# Nanobody substitutions against a Vibrio non-canonical purine NTP pyrophosphatase

Target sequence: MKIVTSNQKKLGEFRRLLQDNSITAALGLDLKEVASDDPITVIKYKCLAAGEGCVVEDTVLEIDGECVTDIRYKLSELQDRSTPSRLSWITTLGLITNGTLSVYQGVILGDFKPCPILPNDAFGFDPYFKPDGSDSTLYELELLGDKDLYSARHKAITALKNGSRLLALPISEIPPWTGAWQNEE

Starting nanobody: QVQLVESGGGSVQPGGSLRLSCVVSGYISGIYYVGWFRQVPGKGLEWVSGIYLIGGKTYYADSVKGRFTISQDNAKNTVYLQMNSLKPEDTAMYYCAAYDLDSKGEDLTAYWGKGTQVTVSS

In silico complex, binder last:
Amino acid sequence: MKIVTSNQKKLGEFRRLLQDNSITAALGLDLKEVASDDPITVIKYKCLAAGEGCVVEDTVLEIDGECVTDIRYKLSELQDRSTPSRLSWITTLGLITNGTLSVYQGVILGDFKPCPILPNDAFGFDPYFKPDGSDSTLYELELLGDKDLYSARHKAITALKNGSRLLALPISEIPPWTGAWQNEE
Amino acid sequence: QVQLVESGGGSVQPGGSLRLSCVVSGYISGIYYVGWFRQVPGKGLEWVSGIYLIGGKTYYADSVKGRFTISQDNAKNTVYLQMNSLKPEDTAMYYCAAYDLDSKGEDLTAYWGKGTQVTVSS
């Protein structure tokens, strides 16, 4: 199995959660992303570009039901809201096997938690994300060793491991993309 | 390459004032927050103040509220810490840290300056 990622932390999570240190990165692939709010559309075309036997990943953050294009422009505003914004981390995985695209997904819901004191060892958006079912942020949960219980990527990889597909379709049914692309600058 | 250069440290008497500067240069297209931290030898880092560069929201540790003011000058890519009514317990090495978050919120990187010494003694 090959994973299309340049992120060593993501590769490490795949190896750990699948219990398979033989998993390799598909290096040298710089996959363009289609411009779409639909994670399924994004993963379809990303998988087609990667080809057979490559796992492709896409993770998005939604705030109040809307996909975020640049979280940096929202952070100050989110700190001031009187009620916490609703958050969703959505991780989508795609894999083509024998001409069939299989899609797997993990979703974590939570509330925005203001973070006036940014930790000096913070990682990503974790200090701001308090998942449903916990009194702690993802940052605090990682310090406790409990983040896997509340990880969208962990849920998506578990679905992949268990064969619990969100959907499957023949790649012959996927039309050519005629819309815009996000990764072109 | 993101680079941070602190300046403005020095020695002052109690009750005095200093203004620290943190100049952020290089490729800075993800920097959204700058914090000031301080460290006394033998103790851990203490957060002092922070500013969100988009929107300008500021925060202060209780120990410095009313005495310190954080601000930014976008034209100079500079964050300031105005320190008034300085006390001997403010003596420390002061560091700025700039935080780079990618647009999707998946990766956060902190860049640190080398620090500037502040000494408050009679």
């Amino acid at each position: 199995m090959k994973i299309v990622t340049s992120n060593q932390k993501k590769l490490g999570e795949f190896r750990r959660l699948l219990q398979d240190n033989s998993i390799t990165a598909a290096l040298g692939l710089d996959l363009k992303e289609v411009a779409s709010d639909d994670p399924i559309t994004v993963i379809k075309y990303k998988c087609l570009a990667a080809g057979e036997g490559c796992v492709v990943e896409d993770t998005v953050l939604e705030i109040d039901g809307e996909c975020v294009t640049d979280i940096r422009y929202k952070l100050s505003e989110l700190q001031d809201r009187s009620t916490p914004s609703r958050l969703s981390w959505i991780t989508t995985l795609g894999l083509i096997t024998n001409g069939t695209l299989s899609v797997y997904q993990g979703v974590i819901l939570g509330d925005f938690k203001p973070c006036p004191i940014l930790p000096n060892d913070a990682f990503g958006f974790d200090p701001y994300f308090k998942p449903d079912g916990s009194d702690s942020t993802l940052y605090e949960l990682e310090l406790l060793g409990d983040k896997d219980l509340y990880s969208a990527r962990h849920k998506a990889i578990t679905a992949l491991k268990n064969g619990s597909r969100l959907l499957a379709l023949p790649i012959s049914e996927i039309p050519p993309w005629t819309g815009a692309w996000q990764n072109e600058e | 390459q993101v680079q941070l250069v602190e300046s403005g440290g020095g020695s002052v008497q109690p009750g005095g004032s200093l203004r620290l500067s943190c100049v952020v240069s290089g490729y800075i297209s993800g920097i959204y927050y700058v914090g000031w931290f301080r460290q006394v030898p033998g103790k851990g880092l203490e957060w002092v103040s922070g500013i969100y560069l988009i929107g300008g929201k500021t925060y202060y540790a209780d120990s410095v509220k009313g005495r310190f003011t954080i601000s930014q000058d976008n034209a100079k890519n500079t964050v300031y810490l105005q320190m008034n009514s300085l006390k001997p317990e403010d003596t420390a090495m002061y560091y700025c840290a700039a935080y780079d978050l990618d647009s999707k919120g998946e990766d956060l990187t902190a860049y640190w300056g080398k620090g500037t010494q502040v000494t408050v003694s009679s």

The site on the pyrophosphatase included a helical stretch from Ile71 to Asp80, a loop from Pro114 to Phe125, and a charged region around Lys10, Glu33, Glu57, Asp58 and Arg153. The nanobody's CDR1 and CDR2 met the helical stretch and the loop, while CDR3 also reached the charged region. Both chains are numbered sequentially, without an antibody numbering scheme.

All structures and binding changes described here were computed, not observed experimentally. Each round made substitutions in the template, the best nanobody up to that point, and was judged against it.

## Round 1: Gly30→Asp/Ser103→Lys/Gly105→Trp

Gly30 grazed target Arg72. Ser103 lay against target Asp70, and Ser103 and Gly105 made backbone hydrogen bonds with target Ile71 and Phe125, respectively.

The variant came out behind in the prediction and was dropped. It could not be placed reliably, so the cause is uncertain, though tryptophan may not fit where glycine allowed two backbones to meet.

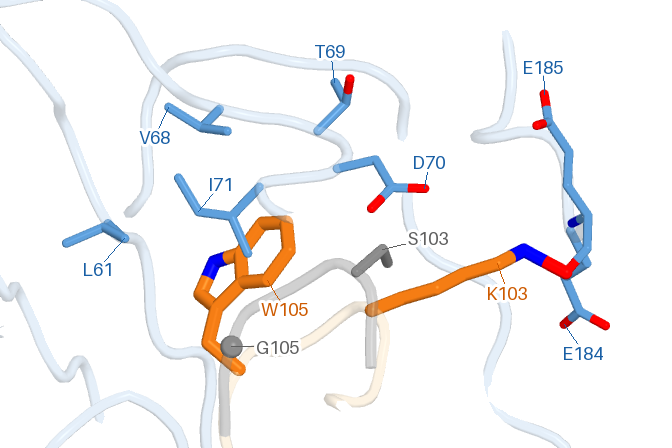
Gly105→Trp and Ser103→Lys near target Thr69, Asp70 and Ile71, with old side chains gray, new ones orange and target residues blue. Here and below, any dashes link polar atoms that lie close in one sampled model; the text goes by what most predictions agree on, which may be fewer bonds.

## Round 2: Tyr32→Val/Leu101→Met

Tyr32 rested on target Arg72 and Leu75 and hydrogen-bonded to Tyr128. Leu101 touched target Ile71 and Gly124.

This pair outperformed the start in silico by a wide margin and became the template. Val32 kept the packing without the hydrogen bond, and Met101 joined it against target Arg72 and Leu75, adding a backbone hydrogen bond to Arg72. A compact side chain and a flexible one may have shared this surface better, but their contributions were not separated.

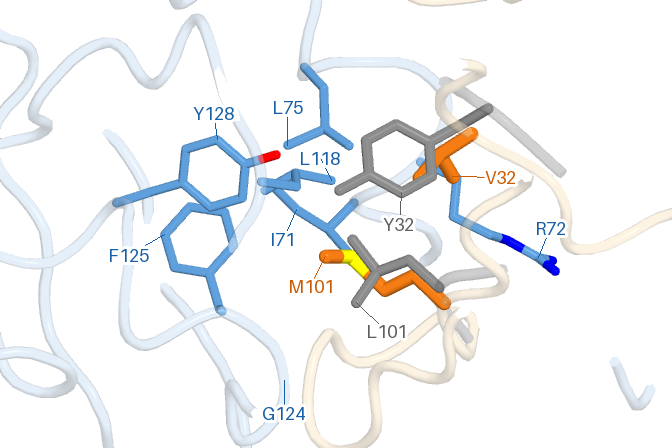
Leu101→Met and Tyr32→Val beside target Ile71, Arg72, Leu75 and Tyr128.

## Round 3: Ile54→Trp/Lys57→Thr

Ile54 contacted target Arg72 and Tyr73. Lys57 lay along target Ser76 and Gln79 and formed a salt bridge with Asp80.

The result was a better predicted binder and replaced the template. Trp54 covered the same two target residues, while Thr57 traded the salt bridge for hydrogen bonds to target Ser76 and Asp80. The nanobody's Tyr52 and Gly56 also gained contact with Ser76, suggesting that CDR2 sat closer to the helix.

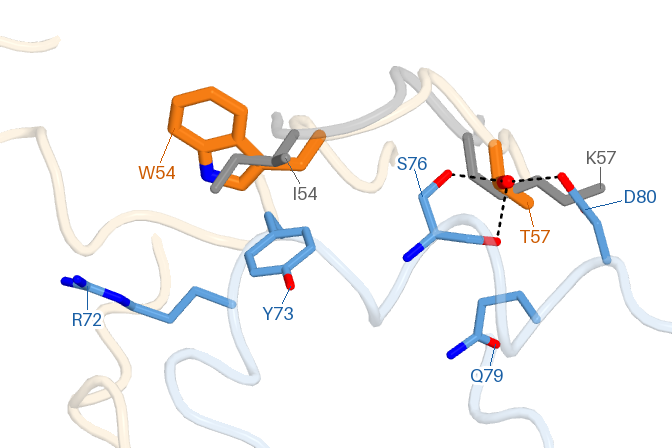
Lys57→Thr and Ile54→Trp with target Arg72, Tyr73, Ser76, Gln79 and Asp80.

## Round 4: Tyr52→Asp/Tyr59→His

Tyr52 nestled among target Leu75, Ser76, Gln79 and Tyr128, hydrogen-bonding to Tyr128 and the Cys115 backbone. Tyr59 touched target Pro116 and hydrogen-bonded to Gln79.

Expected to be a much weaker binder, the variant was discarded. No dependable complex emerged. Aspartate probably could neither fill the tyrosine's space nor reach its partners, although His59 may also have contributed.

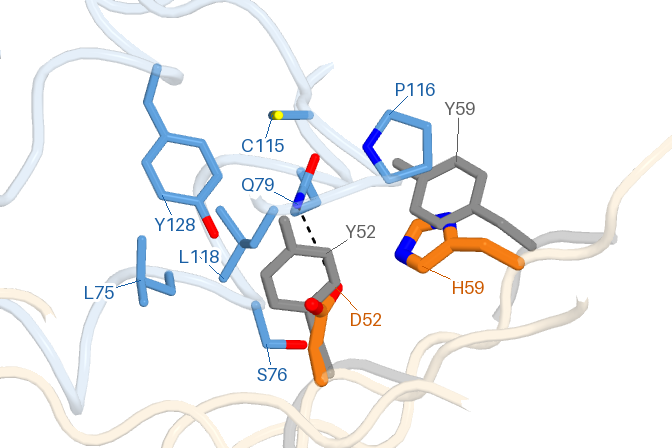
Tyr52→Asp and Tyr59→His near target Gln79, Cys115, Pro116 and Tyr128.

## Round 5: Tyr52→Gln/Asp107→Gln/Leu108→His

Tyr52 linked the target's helix and loop, Asp107 hydrogen-bonded to target Asn7, and Leu108 leaned on target Leu118 and Gly124.

These substitutions were expected to hurt severely and were not kept. The binding geometry was unresolved. Glutamine can hydrogen-bond but lacks a ring's packing surface, and histidine brought polarity to a nonpolar contact; either could have mattered.

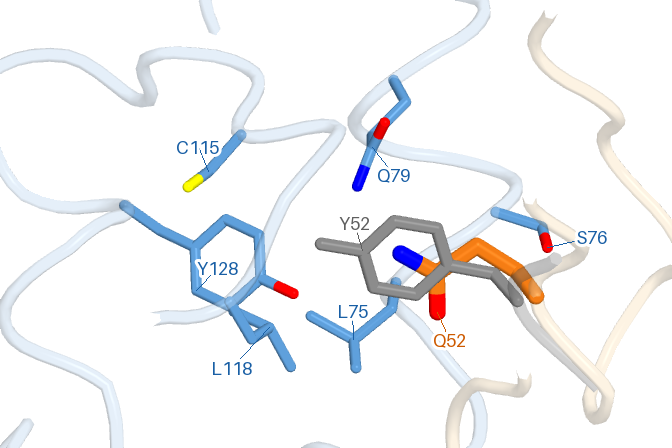
Tyr52→Gln among target Leu75, Gln79, Cys115 and Tyr128.

## Round 6: Gly55→Pro/Tyr99→Glu/Glu106→Ala

Gly55 skimmed target Ser76. Tyr99 contacted target Leu118 and Asn120, hydrogen-bonding to the Leu118 backbone, and Glu106 formed salt bridges with target Lys10 and Arg153.

The variant fell far behind in the prediction, leaving the template unchanged. With no trustworthy placement, several explanations remained: alanine cannot form salt bridges, glutamate suits a leucine neighbor poorly, and proline could distort CDR2.

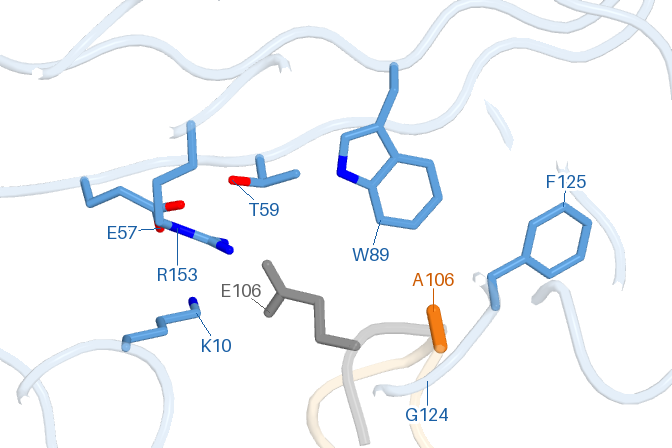
Glu106→Ala laid onto the template's pose, near target Lys10, Glu57 and Arg153.

## Round 7: Tyr33→Gly/Ser103→Arg

The nanobody's Tyr33 covered target Pro116 and Leu118 and hydrogen-bonded to the Pro116 backbone. Ser103 adjoined target Asp70 and Ile71.

The pair underperformed in silico and was set aside. Arg103 kept the backbone bond to target Ile71 and gained a salt bridge with target Glu33 and a hydrogen bond to the Thr69 backbone. Gly33, however, made no lasting contact, and the lost packing may have outweighed those additions.

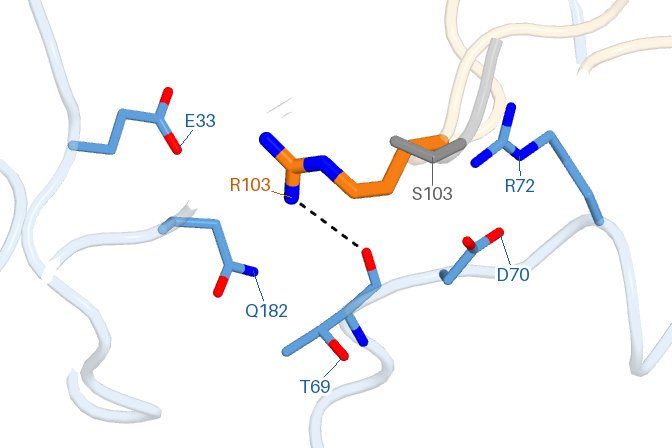
Ser103→Arg with target Glu33, Thr69, Asp70 and Gln182.

## Round 8: Tyr52→Leu/Met101→Phe

Both Tyr52 and Met101 touched target Leu75, with the tyrosine also bonding to target Cys115 and Tyr128.

A far poorer predicted binder resulted, and the template stayed. Its orientation could not be established. Phenylalanine may have been too rigid, but acidic, neutral polar and aliphatic replacements for Tyr52 had now all accompanied large losses. This suggested a need for both ring and hydroxyl, although none was tested alone.

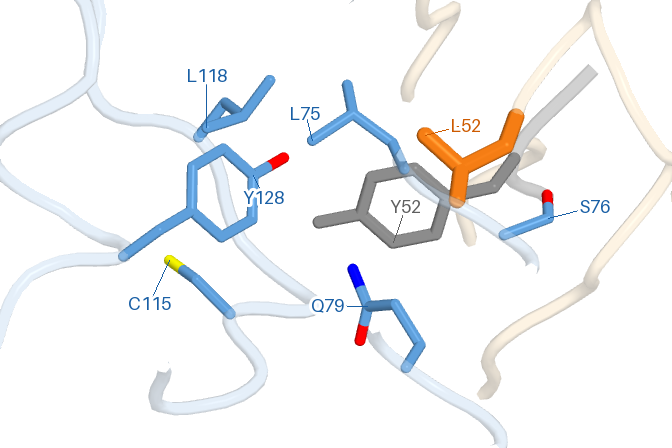
Tyr52→Leu near target Leu75, Cys115, Leu118 and Tyr128.

## Round 9: Gly55→Tyr/Tyr99→Leu/Glu106→Asp

Gly55 had little contact, Tyr99 bonded to the backbone of target Leu118, and Glu106 paired with target Lys10 and Arg153.

The combination was expected to hurt and was rejected. Tyr55 gained packing against target Ser76, Glu77 and Asp80, but Leu99 lost the hydrogen bond, and the shorter Asp106 retained only the Lys10 salt bridge. Those lost polar contacts may explain the decline.

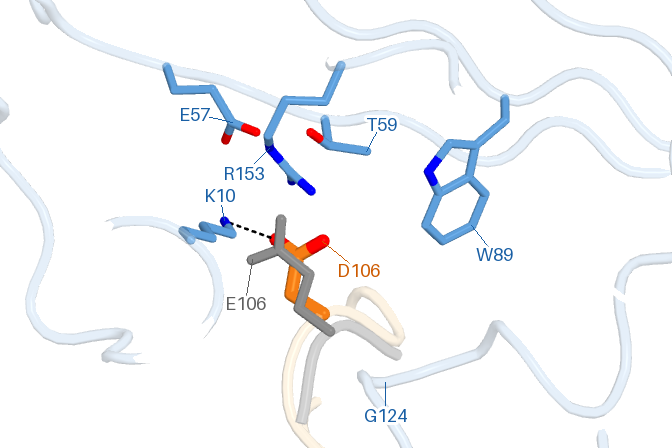
Glu106→Asp with target Lys10, Glu57 and Arg153.

## Round 10: Thr57→Asn/Asp107→Ser

Thr57 hydrogen-bonded to target Ser76 and Asp80, and Asp107 to target Asn7.

The variant came out about level in the prediction and was not adopted. Asn57 preserved hydrogen bonds to both partners with less packing, while Ser107 only brushed target Asn7 and Gly124. Another small polar residue apparently served at 57, and the bond to Asn7 seemed dispensable.

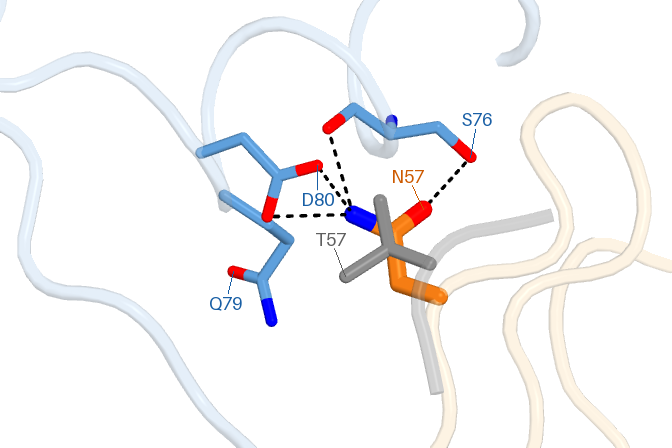
Thr57→Asn beside target Ser76, Gln79 and Asp80.

## Round 11: Tyr99→Glu/Lys104→Arg/Gly105→Ser

Tyr99 lay on target Leu118 and Asn120, Lys104 formed salt bridges with target Glu33 and Asp58, and Gly105 paired with the backbone of target Phe125.

This design underperformed badly in silico and was abandoned. No convincing arrangement was found. Arginine preserved the charge but is bulkier, and both Glu99 and the removal of Gly105 had appeared in earlier losses, so no single cause stood out.

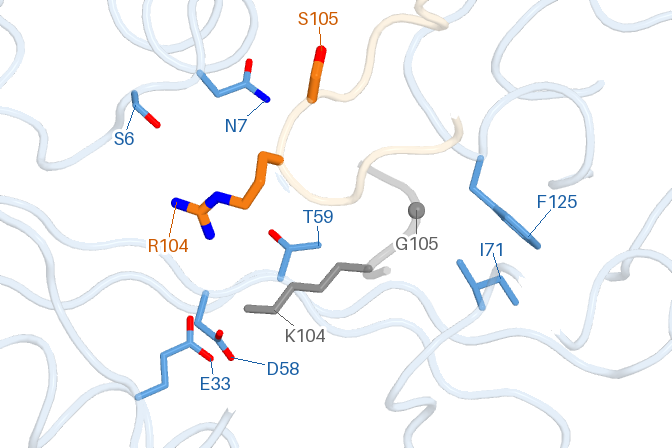
Lys104→Arg and Gly105→Ser laid onto the template's pose, near target Glu33, Asp58 and Phe125.

## Round 12: Ser29→Ala/Val32→Ile

Ser29 was at the fringe of target Arg72, and Val32 sat against target Arg72 and Leu75.

Predicted binding was essentially unchanged, and the template was retained. Both new residues reproduced the old contacts, suggesting room for an extra carbon at 32. The nanobody's Glu106 lost its salt bridge with target Arg153 at no evident cost.

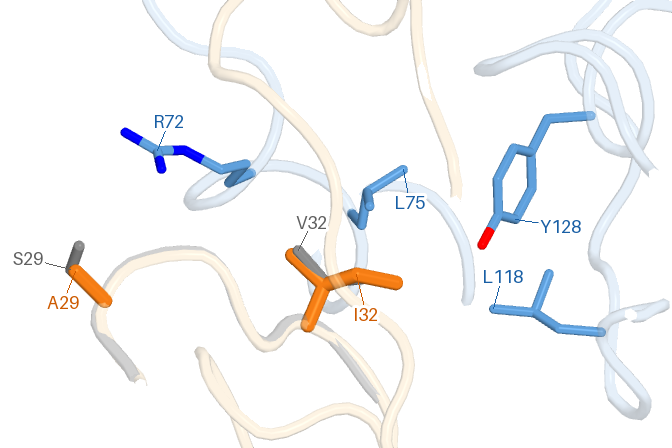
Val32→Ile and Ser29→Ala near target Arg72 and Leu75.

## Round 13: Ser29→Phe/Tyr33→Leu/Asp107→Ser

Ser29 scarcely reached target Arg72, Tyr33 engaged target Pro116 and Leu118, and Asp107 bonded to target Asn7.

The variant came out ahead in the prediction and became the template. Leu33 kept contact with target Leu118, while Phe29 and Ser107 remained peripheral. Elsewhere, the nanobody's Phe37 reached target Ile117, Met101 reached Gly124, and the Glu106 backbone bonded to Asn7. A smaller hydrophobic residue at 33 may have let the surfaces settle together, though its effect was not isolated.

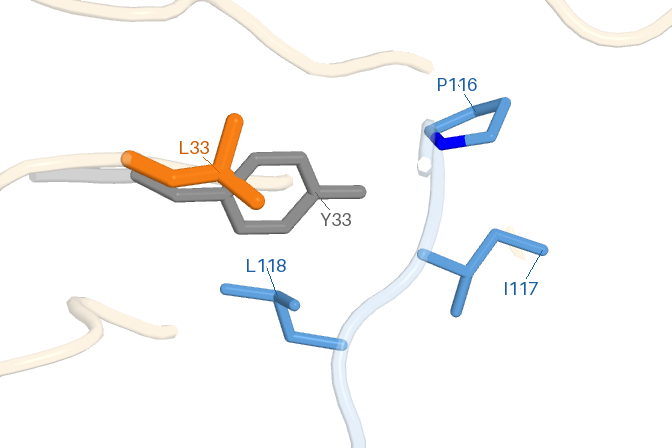
Tyr33→Leu against target Pro116, Ile117 and Leu118.

## Round 14: Leu33→Trp/Gly55→Asp

Leu33 rested against target Leu118, and Gly55 lay just within reach of target Ser76.

The design was expected to be a far weaker binder and was not carried forward. It lacked a reliable docking position. Tryptophan may have crowded the target's loop, or Asp55 may have been repelled by target Glu77 and Asp80.

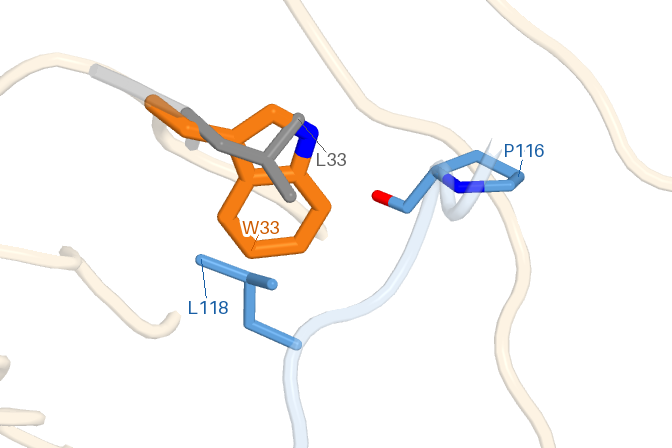
Leu33→Trp near target Pro116 and Leu118.

## Round 15: Ser103→Gly/Leu108→Asn

Ser103 contacted target Asp70 and Ile71. Leu108 fitted against target Leu118, Pro119, Ala122 and Gly124, with a backbone bond to Ala122.

This was a poorer predicted binder and was dropped. Gly103 kept its backbone bond but lost the packing on target Asp70. Asn108 bonded to the target's Gly124 backbone yet left Leu118 and Pro119, and the nanobody's Ala110 and Trp112 lost hydrogen bonds to target Asn120. A polar residue probably suited this nonpolar patch less well.

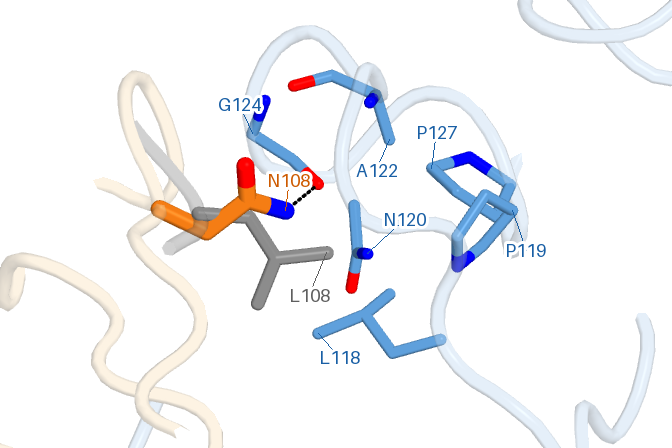
Leu108→Asn with target Leu118, Pro119, Ala122 and Gly124.

## Round 16: Gly56→Ser/Leu108→Ile

The Gly56 backbone bonded to target Ser76, and Leu108 occupied the patch between target Leu118 and Gly124.

The pair underperformed in silico, so the template stood. Ser56 retained the bond. Ile108 reached target Pro127 but no longer packed against Pro119 or Ala122, hinting that side-chain shape mattered as well as hydrophobicity.

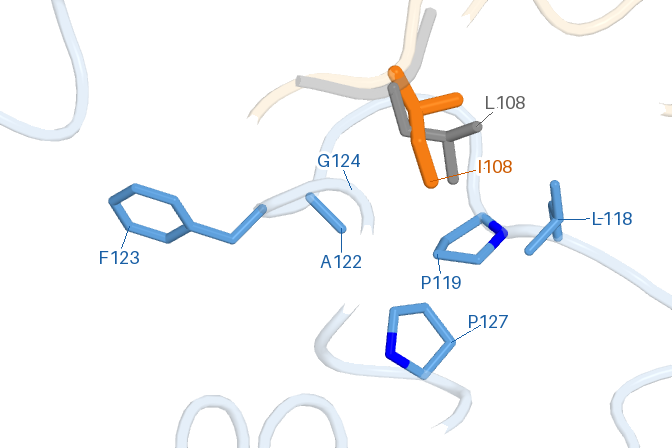
Leu108→Ile with target Leu118, Pro119, Ala122 and Pro127.

## Round 17: Trp54→Gln/Thr57→Tyr/Leu108→Val

Trp54 lay against target Tyr73, Thr57 bonded to target Ser76 and Asp80, and Leu108 contacted the target's loop.

The variant came out behind in the prediction and was not kept. Gln54 still touched target Tyr73, but Tyr57 lost the side-chain hydrogen bonds, and Val108 retained only target Leu118 and Gly124. Branching near the backbone, as in isoleucine, may have fitted poorly, though the CDR2 substitutions could also account for the loss.

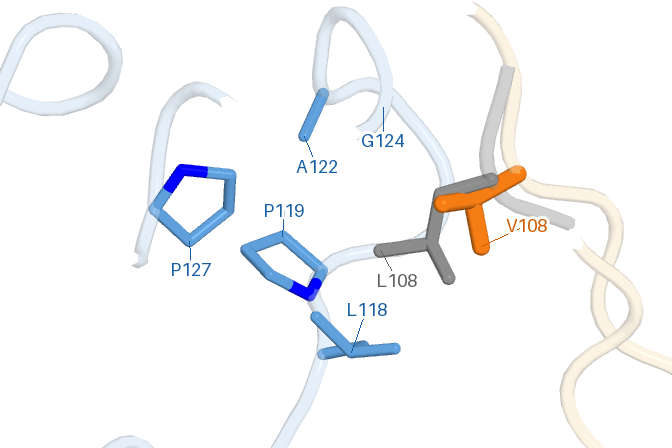
Leu108→Val with target Leu118, Pro119, Ala122 and Gly124.

## What the target asks of a binder

The best design came from round 13 and carried Ser29→Phe/Tyr32→Val/Tyr33→Leu/Ile54→Trp/Lys57→Thr/Leu101→Met/Asp107→Ser. It was a far better predicted binder than the start, with a confidently modelled interface.

Final nanobody: QVQLVESGGGSVQPGGSLRLSCVVSGYIFGIVLVGWFRQVPGKGLEWVSGIYLWGGTTYYADSVKGRFTISQDNAKNTVYLQMNSLKPEDTAMYYCAAYDMDSKGESLTAYWGKGTQVTVSS

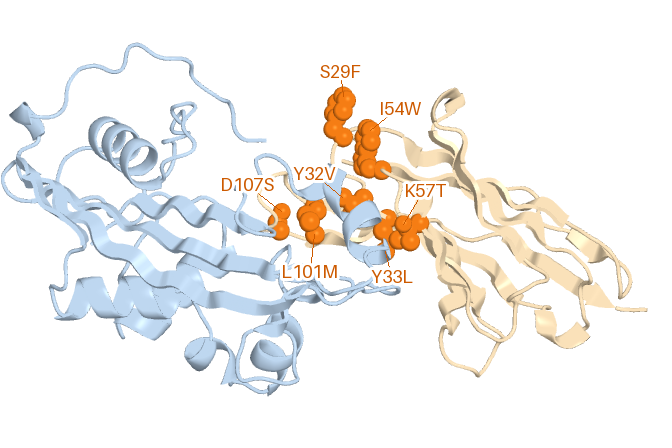
The final complex, with the target pale blue, the nanobody pale orange and side chains that differ from the start as orange spheres.

Along the target's helical stretch, the predictions favored a nanobody with valine or isoleucine at 32, methionine at 101, tryptophan at 54 and a small hydrogen-bonding residue at 57. Tyrosine at 52 joined that stretch to the target's loop. Against the loop, they favored leucine at 33 and 108 and tyrosine at 99, supported by framework Phe37, Trp47 and Trp112. In the charged region, the nanobody's Lys104 paired with target Glu33 and Asp58, and Glu106 with target Lys10, while Ser103 and Gly105 supplied backbone hydrogen bonds.

The predictions disfavored designs that replaced Tyr52, Tyr99, Gly105, Glu106 or Leu108, or put glycine or tryptophan at 33. Because substitutions always came in groups, these preferences are inferences. Together they point to well-fitted hydrophobic side chains and preserved backbone pairing, with charges placed where the target offers a partner.